Mutating an antibody against an archaeal DUF211 protein

The starting design is an antibody Fv directed at a DUF211 domain-containing protein from unclassified Candidatus Bathyarchaeota.

Target: MGKQRPQLSKVVLDVLKPHRPSVVELGKALSQLPGVLSINITLGEVDVDTESVKITIEGNGLNYEEIEKTIKRFGAAIHSIDEVIYS

Starting design: VH: QVHLVQSGSELKKPGASVKVSCKASGYTFTDAPMKWVRQAPGQGLEWMGWINTLTGKPAYAQGFTGRFVFSLDTSVDTAFLEISSLKTEDTGIYYCATTVLEELEGLEFIPYELNVWGRGTLVTVSS VL: QSVLTQPPSASGTPGQSVNISCSGSSSNIGRSWVYWYQQLPGTAPKLLIYRSSNRPSGVPDRFSGSKSDTSASLAISGLRSEDEADYYCATYDRSTRAQLFGGGTKLTVL

Here is the predicted structure of the unmutated complex.
Amino acid sequence: MGKQRPQLSKVVLDVLKPHRPSVVELGKALSQLPGVLSINITLGEVDVDTESVKITIEGNGLNYEEIEKTIKRFGAAIHSIDEVIYS
Amino acid sequence: QVHLVQSGSELKKPGASVKVSCKASGYTFTDAPMKWVRQAPGQGLEWMGWINTLTGKPAYAQGFTGRFVFSLDTSVDTAFLEISSLKTEDTGIYYCATTVLEELEGLEFIPYELNVWGRGTLVTVSS
Amino acid sequence: QSVLTQPPSASGTPGQSVNISCSGSSSNIGRSWVYWYQQLPGTAPKLLIYRSSNRPSGVPDRFSGSKSDTSASLAISGLRSEDEADYYCATYDRSTRAQLFGGGTKLTVL
């Protein structure tokens, strides 16, 4: 039977980022990561210096370490991991 | 106006090398990967792979992990495809293509739709 | 080896409808969006359908895409002579971690 092992296929992140660079720039950078099929970013609370965003990444064989590195490159911090799917 | 401008046709002998360029304009070069597609004469389209324009890290499809090299010069917004040790079966049209989002639907990014293509570079390898 | 299978040719007369099929597997069409590209003679491919059923701006609504299970279909209604072209389906394949094109379908308008 030619079965596949479960791979990371979805992650939902609550992220706190500076206002710049924008969510558009962050989304474009994440879209270049291996295995990404779609990215959705939703703006949450906005503060004087920062904003919170919900980042939903769907794909096949996602690499969480690369996702984290990309987010950190934008000066952002992952506040929580709200959902993880292996399939 | 978004453009990918590819270098002109090449006529080469077996064993030589060729370097095809793909200059981007009208968008931020590091916002989208550059993808390469081959089309042999009278044949269909074939994925060669892509390069992450932010990190410079290439990924090659199976069958393209040897003589084919993707590279960038971000100072002039240009991607390159180099083919070494050319064979007659390398004859074909080589396209660069990318995904440029003109409209964001709920801030969604779909990286596999190729909506901008270069005109192609014909590489002819004959002895 | 993962393959997207299209009929090598299709034909119709002006005003007719034609469907072009794309057969895949659960590791590609079953899990990923399908894209369609049109290649007019002597030109680069052009995106025709994205996310299995959506049309980019400038693509007429007589072109439509659909997907069911592990297969996709491109439908062209009101066929015109300028629709004569090669048509390619494309998707991502999870098992090989690679993008795929179908073999292409040459559409002739008689």
């Amino acid at each position: 039977m030619g079965k596949q092992r479960p791979q990371l296929s979805k992650v939902v992140l609550d992220v706190l980022k500076p206002h710049r660079p924008s969510v558009v720039e962050l989304g474009k950078a994440l879209s270049q990561l291996p295995g990404v099929l779609s990215i959705n970013i939703t703006l949450g609370e906005v503060d004087v210096d920062t904003e919170s965003v919900k980042i939903t990444i769907e794909g096949n064989g996602l690499n969480y370490e690369e996702i984290e590195k990309t987010i950190k490159r934008f000066g952002a911090a992952i506040h929580s991991i709200d959902e993880v799917i292996y399939s | 106006q978004v453009h990918l401008v590819q270098s002109g046709s090449e006529l080469k002998k077996p064993g030589a090398s060729v370097k095809v360029s793909c200059k981007a304009s009208g968008y931020t070069f590091t916002d989208a990967p550059m993808k390469w597609v081959r089309q042999a004469p009278g044949q269909g389209l074939e994925w060669m792979g892509w390069i992450n324009t932010l990190t410079g890290k290439p990924a090659y499809a199976q069958g393209f992990t040897g003589r084919f090299v993707f590279s960038l010069d971000t100072s002039v917004d240009t991607a390159f495809l180099e083919i070494s040790s050319l064979k007659t079966e390398d004859t074909g049209i080589y396209y660069c293509a990318t995904t440029v989002l003109e409209e964001l639907e709920g801030l969604e990014f779909i990286p596999y739709e190729l909506n901008v293509w270069g005109r192609g570079t014909l590489v002819t390898v004959s002895s | 080896q993962s393959v997207l299978t299209q009929p090598p040719s299709a034909s119709g007369t002006p005003g007719q409808s034609v469907n072009i099929s794309c057969s895949g597997s659960s590791s590609n069409i079953g899990r990923s969006w399908v894209y369609w590209y049109q290649q007019l003679p002597g030109t680069a491919p052009k995106l025709l359908i994205y996310r299995s059923s959506n049309r980019p701006s400038g693509v007429p609504d007589r072109f439509s895409g659909s997907k069911s299970d592990t297969s996709a279909s491109l439908a062209i209604s009101g066929l015109r002579s300028e629709d004569e072209a090669d048509y390619y389906c494309a998707t991502y394949d999870r098992s090989t971690r690679a993008q795929l094109f179908g073999g292409g379908t040459k559409l002739t308008v008689l």

Residues are numbered sequentially along each chain; antibody residues are marked heavy or light. Heavy CDR-H1 and CDR-H2 surround the target helix carrying K28 and Q32, while CDR-H3 lies between that helix and the L37 to I41 strand. Light CDR-L3 reaches target R5, L37 and N60.

All structures and binding changes here are computed, and none is confirmed by experiment. Each variant is compared with the reference, the best design so far.

1. Heavy D31 forms a salt bridge with target K28. Heavy F109 rests against target V24, G27 and K28 and pairs its backbone with I39. What do D31N and F109I do together?

Prediction: The modelled interface deteriorates, and the variant is discarded. It cannot be placed reliably on the target, so contacts offer no explanation.

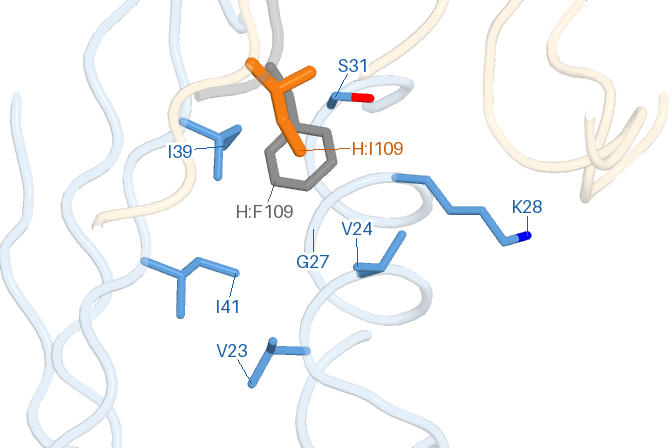
Heavy F109I near target V24, G27, K28 and I39, with the old side chain gray, the new one orange and target residues blue. Here and below, any dashes link polar atoms that lie close in one sampled model; the text follows the consensus of the predictions, so the two can differ.

2. What if heavy F109, lying between the target's helix and strand, undergoes F109L alone?

Prediction: Predicted binding is about the same, and the reference stays. Leucine keeps target G27 and the I39 backbone bond, and reaching S31 may offset losing V24 and K28.

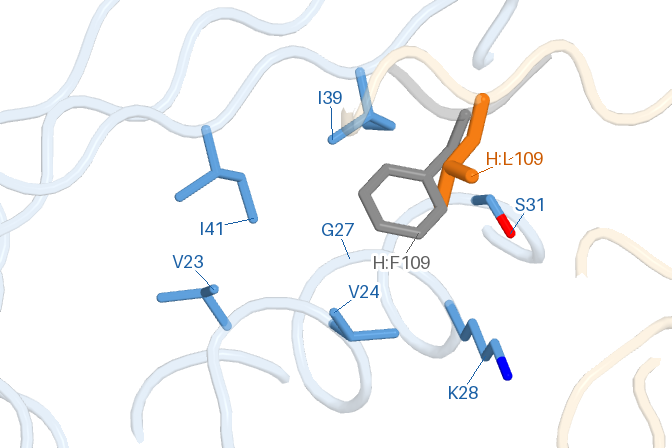
Heavy F109L near target G27, S31 and I39.

3. Heavy P33, in CDR-H1, leans against target Q32. How does P33A fare?

Prediction: The modelled interface improves, and this becomes the reference. Alanine keeps the contact and adds a backbone hydrogen bond to Q32, plausibly because it has the amide hydrogen that proline lacks. Light Y92 and R94 also gain hydrogen bonds to target N60 and G59, respectively.

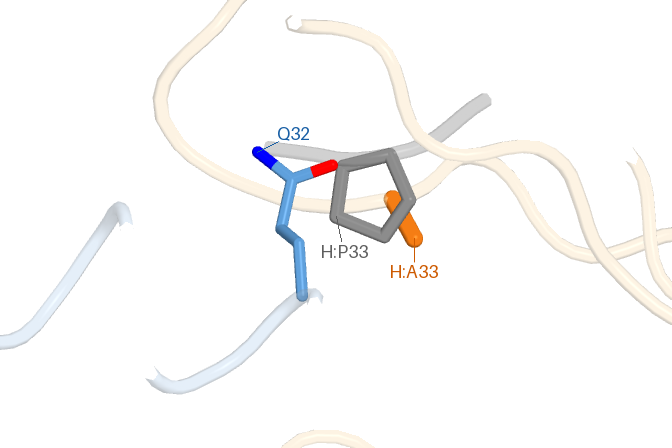
Heavy P33A beside target Q32.

4. Heavy F109 now touches target V24, G27, K28, I39 and I41. What does F109L do here?

Prediction: The variant is expected to be a much weaker binder and is dropped. Leucine retains only G27 and I39, and light R94 loses target G59 and N60. The smaller side chain probably underfills the site in this background.

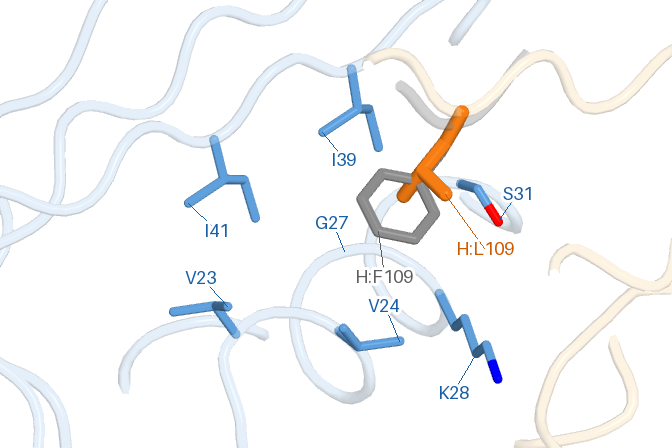
Heavy F109L near target V24, G27, K28, I39 and I41.

5. Heavy A32, in CDR-H1, only grazes target Q32. What follows from A32H?

Prediction: This is a far poorer predicted binder, so alanine stays. No dependable pose emerges; histidine might crowd the loop, but that is conjecture.

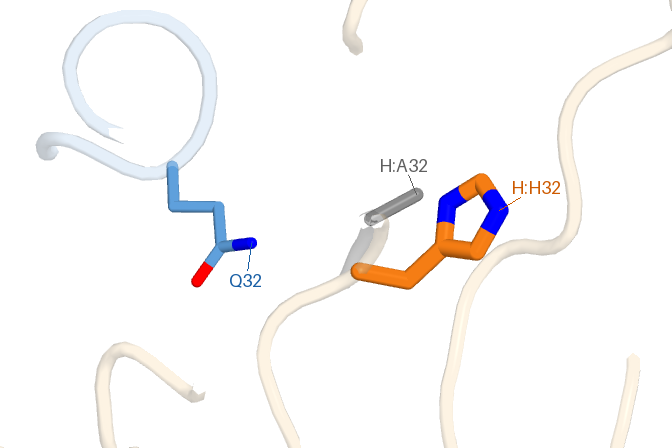
Heavy A32H beside target Q32.

6. Heavy T30 hydrogen-bonds to target Q32 through its own backbone, while heavy N52 touches Q32 and bonds to that residue's backbone. How do T30H and N52T fare?

Prediction: The modelled interface deteriorates sharply, and neither is kept. Histidine preserves the backbone bond, but threonine hardly reaches Q32, and heavy W50 loses it too. The shorter side chain at 52 is a plausible cause, though the mutations are not separated.

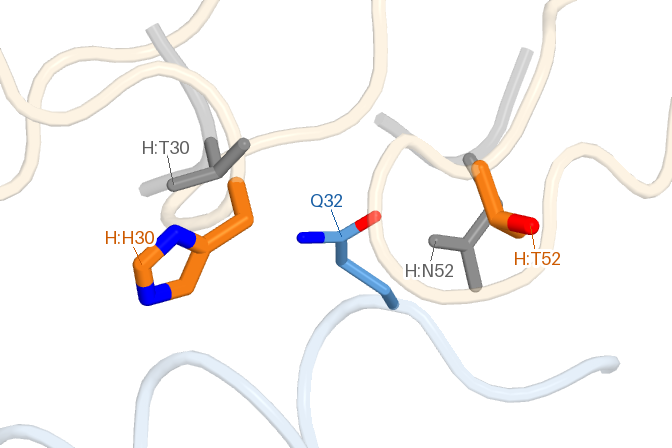
Heavy N52T and T30H around target Q32.

7. In CDR-L3, light Y92 touches target L37 and hydrogen-bonds to N60, while light A98 makes no lasting contact. What about Y92W with A98G?

Prediction: Predicted binding is much stronger, making this the reference. Tryptophan covers target P34, G35 and N60 and bonds to the N60 backbone; glycine stays clear of the target. Heavy Y112 gains a bond to G35, and light S27 and R31 engage N60, though some heavy-chain contacts with Q32 and I41 disappear. The broader ring may suit these loops, but glycine could contribute by reshaping CDR-L3.

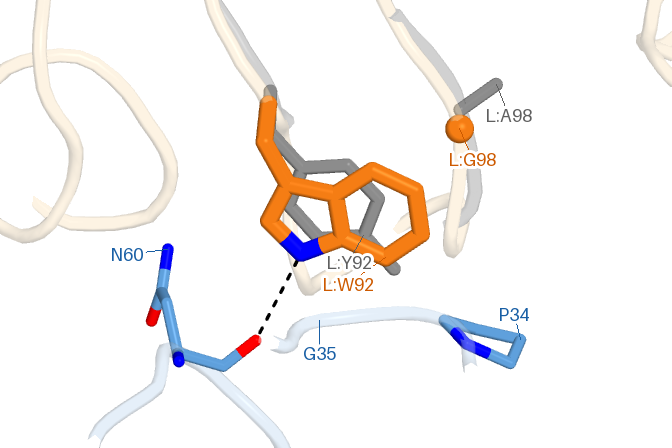
Light Y92W and A98G with target P34, G35 and N60, the old binder overlaid on the new pose.

8. Heavy F109 now sits against target G27, K28, S31 and I39. What is the effect of F109L?

Prediction: The variant is a much poorer predicted binder and is set aside. Leucine touches G27 and makes a backbone bond to I39, but loses K28 and S31. Light R94 and R97 lose polar links to target R5, G61 and E66, suggesting that poorer filling here unsettles distant contacts.

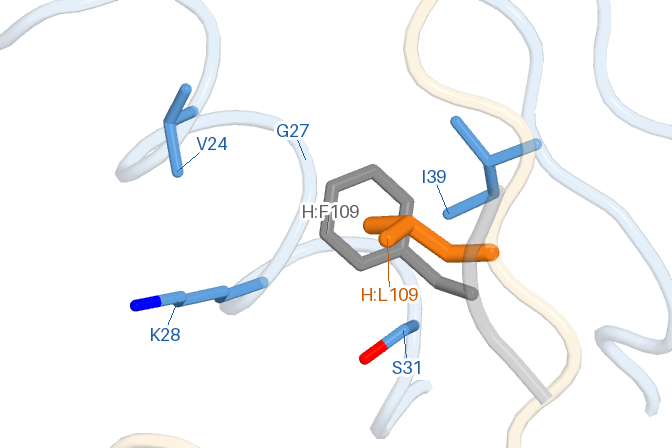
Heavy F109L near target G27, K28, S31 and I39.

9. Heavy I51, in CDR-H2, scarcely meets target Q32. What does I51V change?

Prediction: The modelled interface is essentially as good, and the reference stands. Valine is equally peripheral, which probably explains the tolerance; heavy Y112 adds contact with target V36.

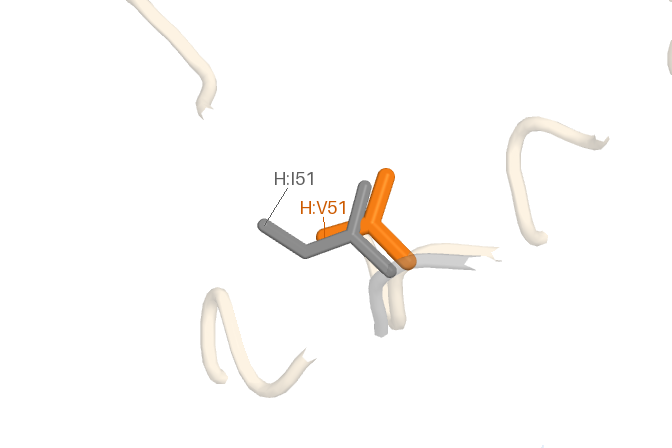
Heavy I51V, with no target residue near enough to draw.

10. Light W33, in CDR-L1, lies against target L37 and S38. How does W33R fare?

Prediction: Predicted binding is far weaker, so tryptophan remains. Arginine only brushes S38, and the heavy Y112 bond to target G35 and the light S27 and R31 contacts with N60 vanish. A flexible, charged side chain likely replaces a flat ring poorly against leucine.

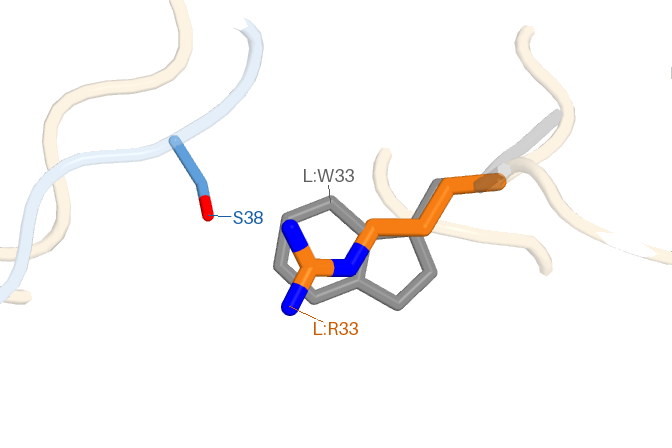
Light W33R beside target S38, the old binder overlaid on the new pose.

11. Light S32 hydrogen-bonds to target N60. What happens with S32N?

Prediction: A weaker binder is expected, and serine stays. Asparagine merely skims target L37 and N60, and light S27 and R31 lose N60 too, despite gains elsewhere. The larger side chain may not fit this polar network.

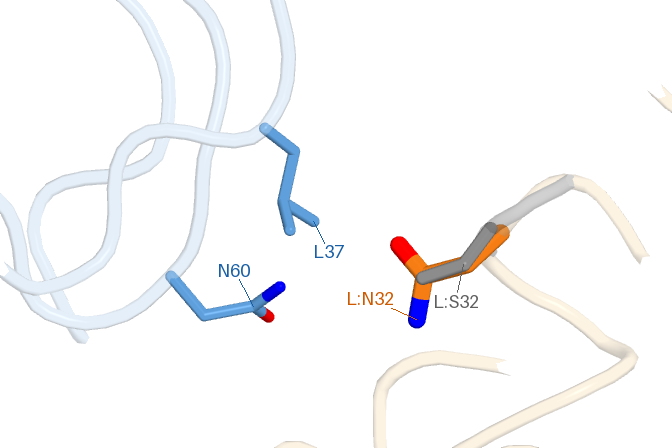
Light S32N near target L37 and N60, the old binder overlaid on the new pose.

12. Heavy I51 is marginal to target Q32. Light R94 bonds to the backbones of target R5 and S87 and touches Q7, N60 and G61. What do heavy I51P and light R94N bring?

Prediction: The modelled interface deteriorates, and both are dropped. Proline remains marginal. Asparagine bonds to Q7 and touches N60 but misses R5 and S87, and light R97 loses its salt bridge with target E66. Arginine's reach may matter, though proline could also distort CDR-H2.

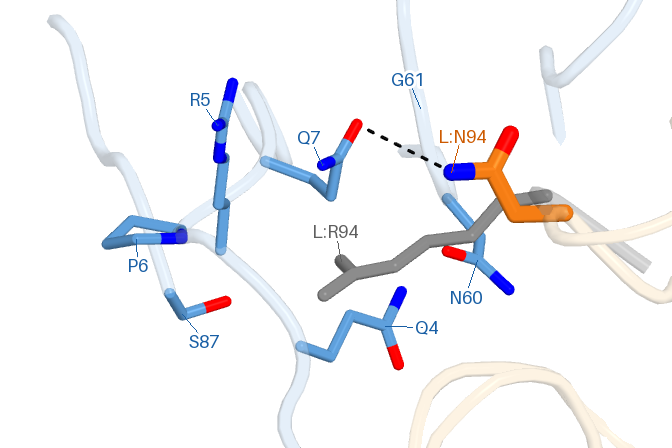
Light R94N near target R5, Q7, N60, G61 and S87.

13. Light R31 rests against target N60. What comes of R31F?

Prediction: Predicted binding hardly changes, and the reference is retained. Phenylalanine touches target L37 and N60, and heavy-chain contacts with Q32 and I41 appear, while hydrogen bonds to G35 and N60 are lost. These trades seem to cancel.

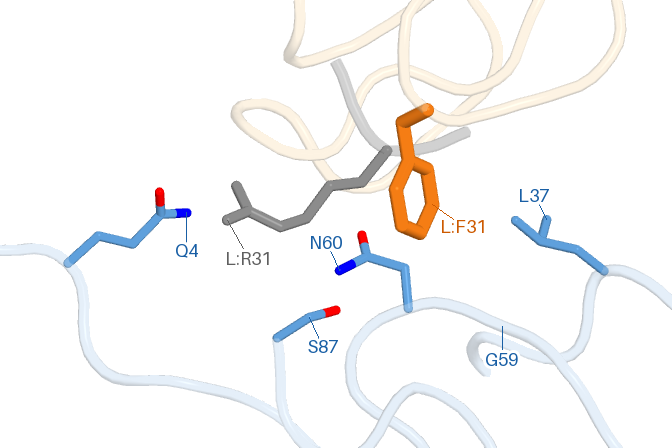
Light R31F near target L37 and N60.

14. Heavy L54 touches target A29 and bonds through its backbone to R73; heavy F109 meets G27, K28, S31 and I39. How do L54I and F109L fare together?

Prediction: This is a poorer predicted binder and is not kept. Isoleucine retains A29 but loses the R73 bond, while leucine loses K28. Either loss could be responsible.

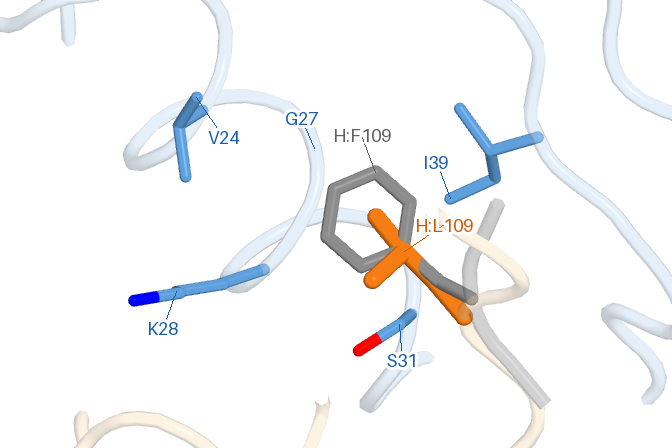
Heavy F109L near target G27, K28, S31 and I39.

15. Heavy D31 still forms its salt bridge with target K28. What does D31N do alone?

Prediction: Predicted binding is much weaker, so aspartate stays. Asparagine touches K28 without the salt bridge, and light R94 loses its bond to target R5. Since the two side chains are similar in size, the missing charge is the likely cause.

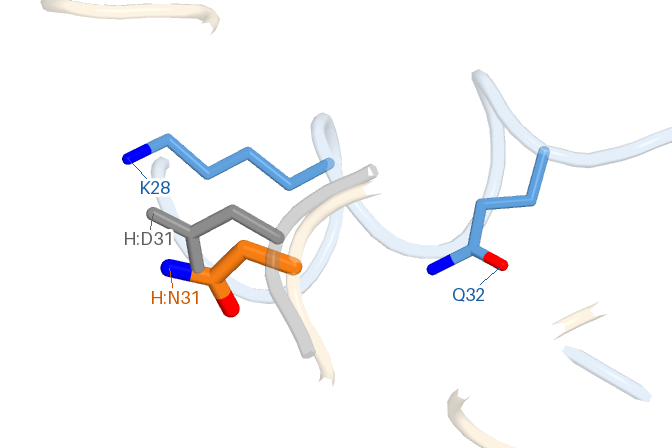
Heavy D31N near target K28 and Q32.

The best design is variant 7, carrying heavy P33A with light Y92W and A98G. It has a confidently modelled interface and is expected to be a much stronger binder than the start.

Final design: VH: QVHLVQSGSELKKPGASVKVSCKASGYTFTDAAMKWVRQAPGQGLEWMGWINTLTGKPAYAQGFTGRFVFSLDTSVDTAFLEISSLKTEDTGIYYCATTVLEELEGLEFIPYELNVWGRGTLVTVSS VL: QSVLTQPPSASGTPGQSVNISCSGSSSNIGRSWVYWYQQLPGTAPKLLIYRSSNRPSGVPDRFSGSKSDTSASLAISGLRSEDEADYYCATWDRSTRGQLFGGGTKLTVL

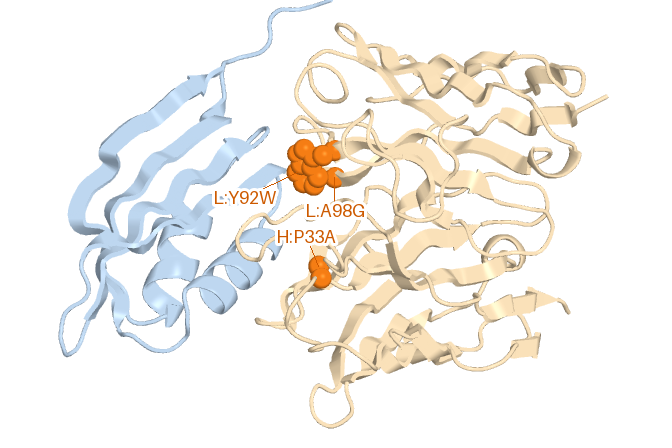
The final complex, target pale blue and binder pale orange, with side chains that differ from the start as orange spheres.

Along the target's helix, the predictions favor a negative charge at heavy 31 facing K28, and hydrogen bonds around Q32, with alanine at heavy 32 and 33. Between helix and strand they favor phenylalanine at heavy 109, where leucine at best breaks even.

On the light chain, they favor tryptophan at 33 against target L37 and S38, tryptophan at 92 over P34 and G35 (tested only with glycine at 98), and a small serine at 32 bonding to N60. Long arginines at light 94 and 97 supply further polar links, though their individual worth is untested. Heavy I51V and light R31F appear tolerated. The predictions argue against neutralizing heavy D31, enlarging heavy A32 or light S32, and trading the interface's aromatic rings for smaller or charged side chains.